Side-chain recognition between a minibinder and a PC4 domain protein

The target is the transcriptional coactivator p15 (PC4) C-terminal domain-containing protein from Lysinibacillus.

Target sequence: MANETVGKTYEIVENVALLRTASDTGWTRELTKVRWYHKPTTIDIRWWSPQKEKAGKGVSLTMEEAQLLFEGLQKCLIQNQ

Starting minibinder: SNPLIELLRKTLRAVVNAIRSGEPVKTKIRVVRNAIREIPAALQKEPVPAEAEEGEEGAPGQPDDSDPIVMAEILLAFNILLLIRLEKLANQ

This is the structural model for those sequences.
Amino acid sequence: MANETVGKTYEIVENVALLRTASDTGWTRELTKVRWYHKPTTIDIRWWSPQKEKAGKGVSLTMEEAQLLFEGLQKCLIQNQ
Amino acid sequence: SNPLIELLRKTLRAVVNAIRSGEPVKTKIRVVRNAIREIPAALQKEPVPAEAEEGEEGAPGQPDDSDPIVMAEILLAFNILLLIRLEKLANQ
């Protein structure tokens, strides 16, 4: 169980990769595995404040959503070329 | 044409072709690693969005429409996850 507060809480299950750093502010864009309250673990891409005290703008995807998004990006970027 | 979009198109085509091929796992790993190297280099040239504000946390939404930076980040994440799986496969 995530030991966060009840409600719209989350738990970072795994830090997978650092994608970008905003050197002026120390915020990082990271790939993580996150469990949102009452939801399965997702693949998450999000800005984080230093020491992950605040969660910033991002997206979370289930594995099924990630597959569908990958297929959509193939259509957008490759098909009709 | 947007140079970031062109890079995404090139790298995605290379990765998709490698995955669908009968090439050895080592060849697939090399192609995916190249995408992982090239996409962040292009992202560093793009402006960083304004700092995330308090109202941006919570449940995930869909990526912003037609935002090349968001597309690039998602594709980079996909390639990193793919690399992890391919390296596991190579170690079997």

All structures here are computed, and every effect on binding is a prediction drawn from them, not a measurement.

Mutant 1. L43A shortens a leucine in binder helix 2 that rests against target R20. The mutant ranks worse than the starting design, which remains the reference. No reliable bound structure emerges, but alanine is probably too small to cover the aliphatic stretch of the arginine.

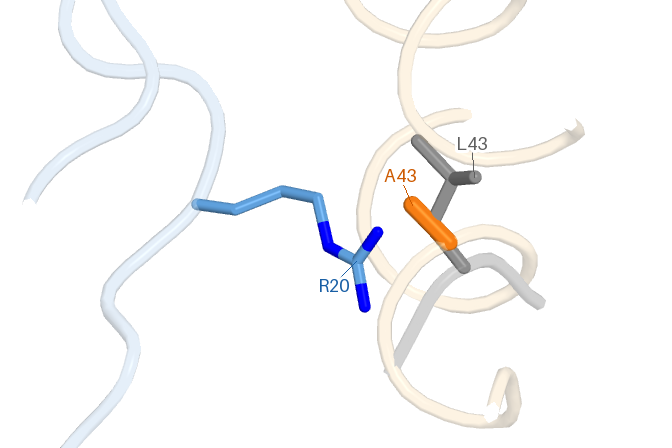
L43A beside target R20, with the old side chain in gray, the new one in orange and the target in blue. Here and below, any dashes link polar atoms that lie close in one sampled model; the text follows the consensus of the predictions, so the two can differ.

Mutant 2. R9K changes a helix 1 arginine that hydrogen-bonds to the backbone of target L77 and touches Q81, while G58E changes a loop glycine that grazes target W36. Predicted affinity falls. The binder's placement is uncertain; lysine may not reproduce arginine's hydrogen bond, though either mutation could be responsible.

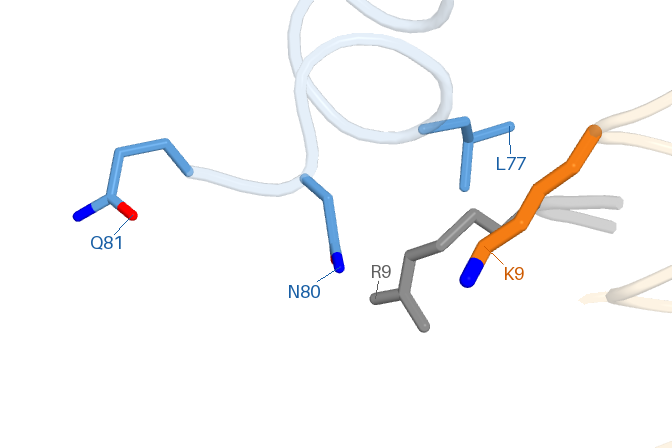
R9K with target L77, N80 and Q81.

Mutant 3. P40R replaces a helix 2 proline that has no lasting contact with the target. This mutant far outperforms the reference in silico and takes its place. R40 hydrogen-bonds to the backbone of target L18, and binder V16 and F78 gain contacts with target I78 and L69, respectively. The long hydrogen-bond donor plausibly ties helix 2 to the target strand, and removing proline may also steady the helix.

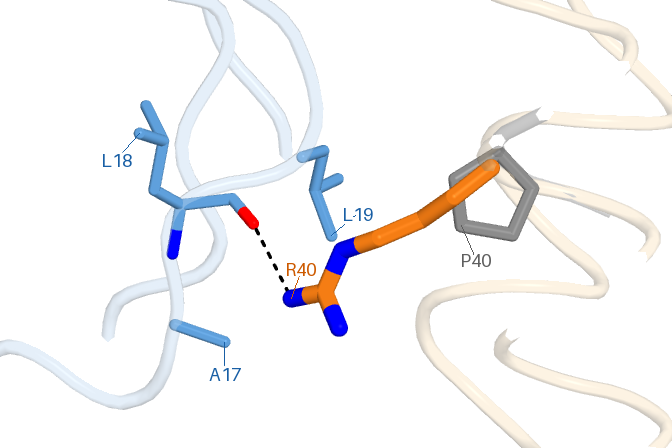
P40R with target A17, L18 and L19.

Mutant 4. R9L replaces the arginine bonded to target L77, and E73W replaces a helix 3 glutamate that forms salt bridges with target R20 and R29. The pair is predicted to destabilize the complex severely. There is no dependable pose to inspect, but neither new side chain can make its predecessor's polar interactions, which may explain the loss.

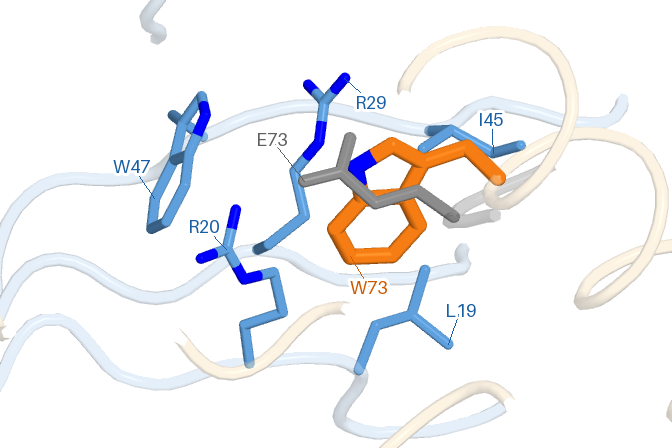
E73W among target L19, R20, R29, I45 and W47.

Mutant 5. In the binder's long loop, E51D shortens a glutamate salt-bridged to target K57, and E56Y replaces one that only brushes that lysine. Predicted affinity rises, and both mutations enter the reference. D51 keeps the salt bridge and also lies against K57, whereas Y56 finds no steady partner. Binder E53 gains a hydrogen bond to target W27 as binder L43 loses its backbone bond to target R20. The loop may sit more snugly, although the two contributions cannot be separated.

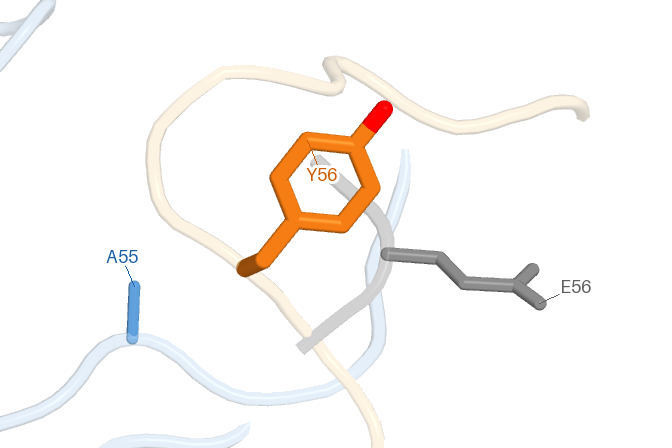
E56Y with target A55.

Mutant 6. L12M alters a helix 1 leucine nestled among target F70, Q74, L77 and I78, and L43Q alters the leucine against target R20. The mutant ranks far worse and yields no trustworthy pose. A flexible methionine or a polar glutamine could each loosen nonpolar packing, and this result alone cannot distinguish them.

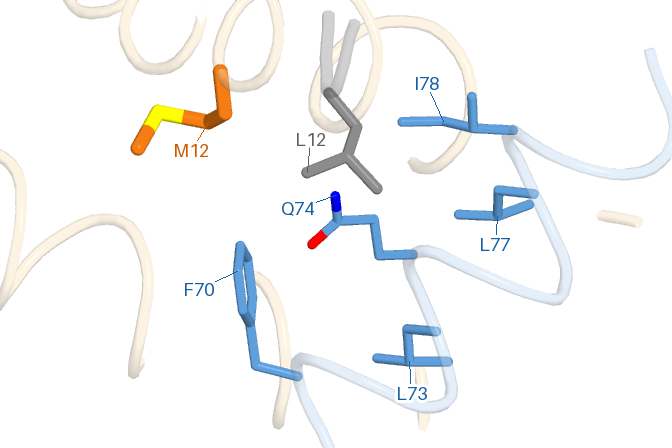
L12M with target F70, L73, Q74, L77 and I78.

Mutant 7. R9P removes the arginine bonded to target L77, while L81A trims a helix 3 leucine lying on target L31 and I43. Together they are predicted to impair binding greatly. P9 still touches L77 but makes no hydrogen bond to it, A81 loses both partners, and binder F78 leaves target L69. Lost hydrophobic burial and a proline-strained helix are both plausible causes.

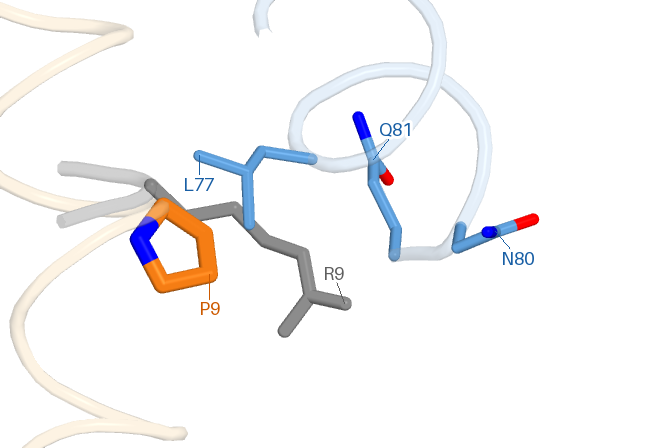
R9P with target L77, N80 and Q81.

Mutant 8. L12M, at the leucine facing target F70, Q74, L77 and I78, is now paired with A59L, at a loop alanine that skims target W36 and R46. Predicted affinity is essentially unchanged, and the reference stands. M12 keeps the same partners, L59 has no consistent ones, and binder L8 reaches target L77. Methionine thus seems tolerated, making L43Q the likelier liability in mutant 6.

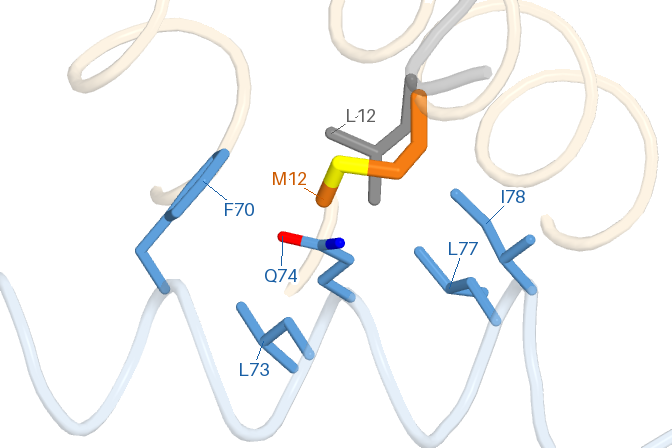
L12M beside target F70, L73, Q74, L77 and I78.

Mutant 9. P47D replaces a loop proline whose backbone hydrogen-bonds to target R20, and E53P replaces the loop glutamate bonded to target W27. The mutant underperforms badly in silico. Its bound geometry is unresolved, but moving a proline may reshape the loop, and P53 lacks glutamate's hydrogen-bonding side chain.

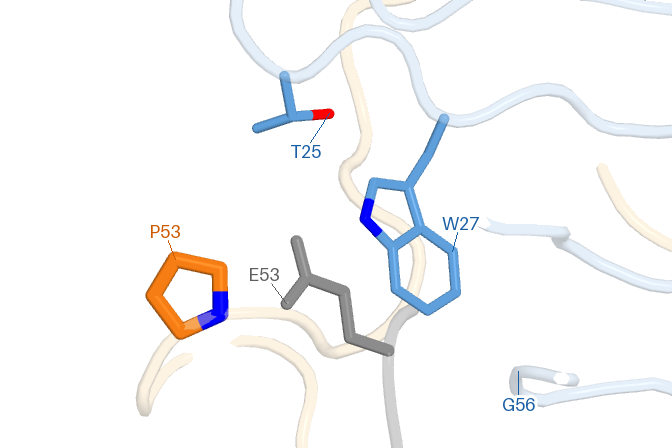
E53P with target T25, W27 and G56.

Mutant 10. G58P changes a loop glycine whose backbone, in the current reference, hydrogen-bonds to target Y37, and E73D shortens the glutamate bridging target R20 and R29. Predicted affinity falls sharply. P58 meets target Y10 and W36, while D73 holds only R29. Binder E53, M71 and I74 also lose interactions with target W27, L77 and I45, respectively. Aspartate appears too short to engage both arginines, though a stiffened loop may share the blame.

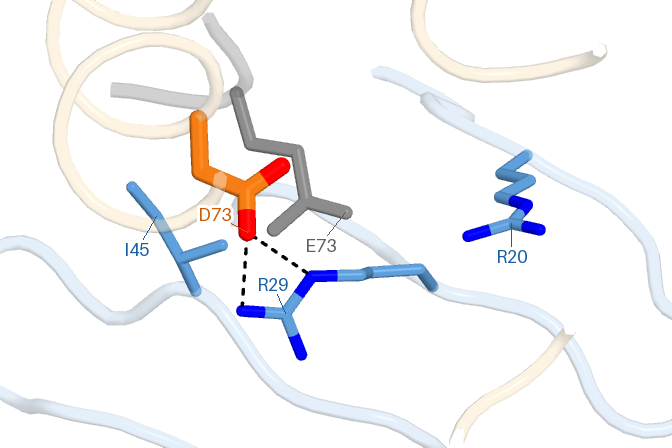
E73D with target R20, R29 and I45.

Mutant 11. P63E replaces a loop proline lying on target V59 and L69, and D65I replaces a loop aspartate in marginal contact with target L73. The pair is predicted to stabilize the complex, and this mutant becomes the reference. E63 forms a salt bridge with target R29 and lies along K57 and G58, while I65 takes over the L69 contact. Binder L43 regains its backbone bond to target R20, and binder P60 and F78 reach target W36 and L61. The gain may come from placing an acid by a basic residue and a hydrocarbon by a nonpolar one.

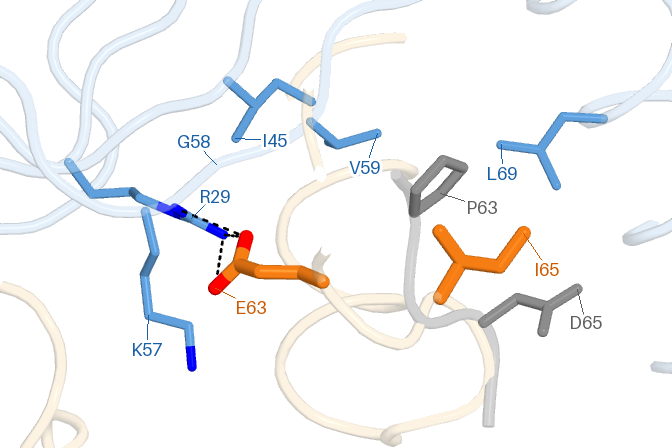
P63E and D65I with target R29, K57, G58, V59 and L69.

Mutant 12. In helix 3, L76F enlarges a leucine touching target L19, and A77Q enlarges an alanine facing target L31 and I45. The result ranks far worse. F76 adds target A17 and Q77 adds target I43, but binder L43, P47 and E73 each lose an interaction with target R20. The extra bulk, partly polar, probably disturbs a closely fitted hydrophobic surface.

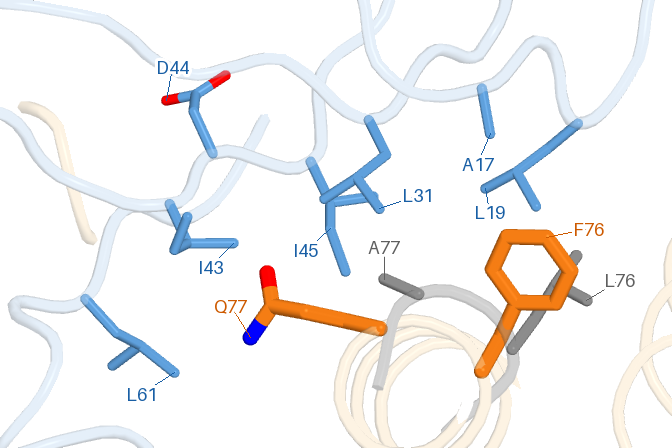
L76F and A77Q with target A17, L19, L31, I43 and I45.

Mutant 13. A52D changes a loop alanine that touches target W47 and pairs backbone to backbone with K57, while G58W changes the glycine grazing target W36. The ranking hardly moves, and neither mutation is kept. W58 settles on target G56, D52 disengages, and binder D51 loses its salt bridge. New contacts, including a backbone bond from binder G55 to target K57, suggest that the loop compensates by rearranging.

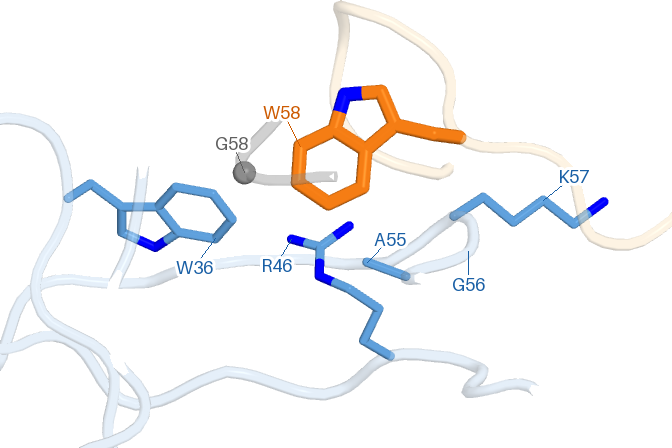
G58W with target W36, R46, A55, G56 and K57.

Mutant 14. G58L alters the same glycine near target W36, and L75Y replaces a helix 3 leucine set against target L73. The combination is predicted to impair binding. L58 only brushes target T9 and W36, Y75 has no stable contact, and binder L12 and M71 part from target F70 and L77, respectively. Tyrosine may fit poorly against the target helix, though its effect is not isolated.

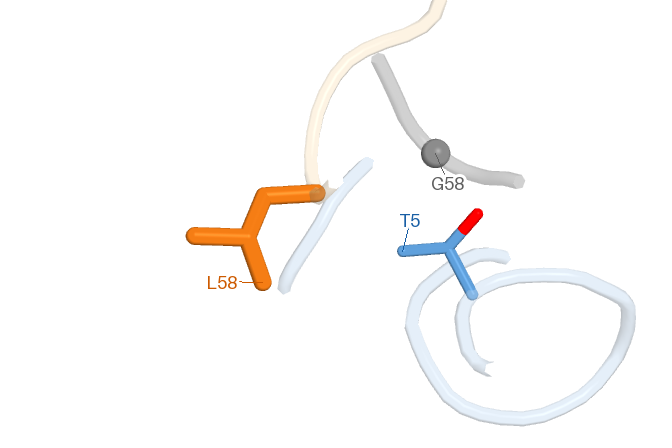
G58L with target T5.

Mutant 15. In helix 1, R13F replaces an arginine at the fringe of target I78, and V16D replaces a valine touching target Q74. Mutant and reference perform alike in silico, so the reference stays. F13 remains peripheral, and D16 hydrogen-bonds to Q74. This edge of the interface apparently accepts a polar contact in place of a nonpolar one.

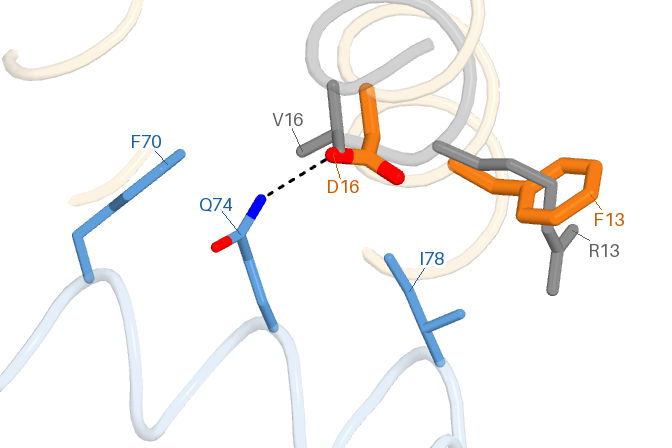
R13F and V16D with target F70, Q74 and I78.

Mutant 16. L12V shortens the leucine among target F70, Q74, L77 and I78, and D51W replaces the loop aspartate salt-bridged to target K57. Predicted affinity falls. V12 retains only Q74 and I78. W51 lies against target W47 and K57 without a charge pair, and binder A52 loses its backbone bond to K57. Scattered new contacts elsewhere seem unable to offset these losses.

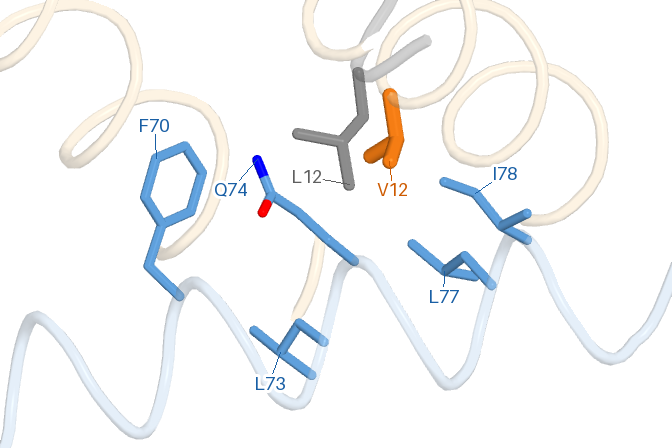
L12V with target F70, L73, Q74, L77 and I78.

The best design overall is mutant 11, which carries P40R, E51D, E56Y, P63E and D65I. It ranks far better than the start, and its interface is modeled with confidence.

Final sequence: SNPLIELLRKTLRAVVNAIRSGEPVKTKIRVVRNAIREIRAALQKEPVPADAEEGYEGAPGQEDISDPIVMAEILLAFNILLLIRLEKLANQ

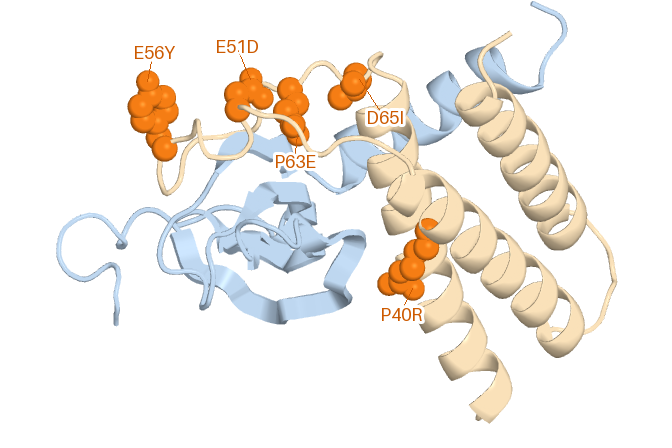
The final complex, with the target in pale blue, the binder in pale orange and side chains that differ from the start as orange spheres.

The predictions favor a closely fitted nonpolar face on binder helix 3. A small A77 and aliphatic L76, I80 and L81 cover the target strands around L19, L31, I43 and I45, while binder M71, I74, L75 and F78 meet the target helix. Helix 1 adds R9 and a leucine or methionine at position 12, whereas positions 13 and 16 appear permissive.

Around this core, the favored binder has arginine at 40 for the backbone of target L18, leucine at 43 for target R20, and a full-length glutamate at 73 for target R20 and R29. Its loop offers aspartate at 51 to target K57, glutamates at 53 and 63 to target W27 and R29, and isoleucine at 65 to target L69. Although most mutations are assessed in pairs, the predictions argue against shrinking leucines 12, 43 and 81, adding bulk at 75 to 77, shortening or removing the acid at 73, and placing proline in helix 1 or at loop positions that hydrogen-bond to the target.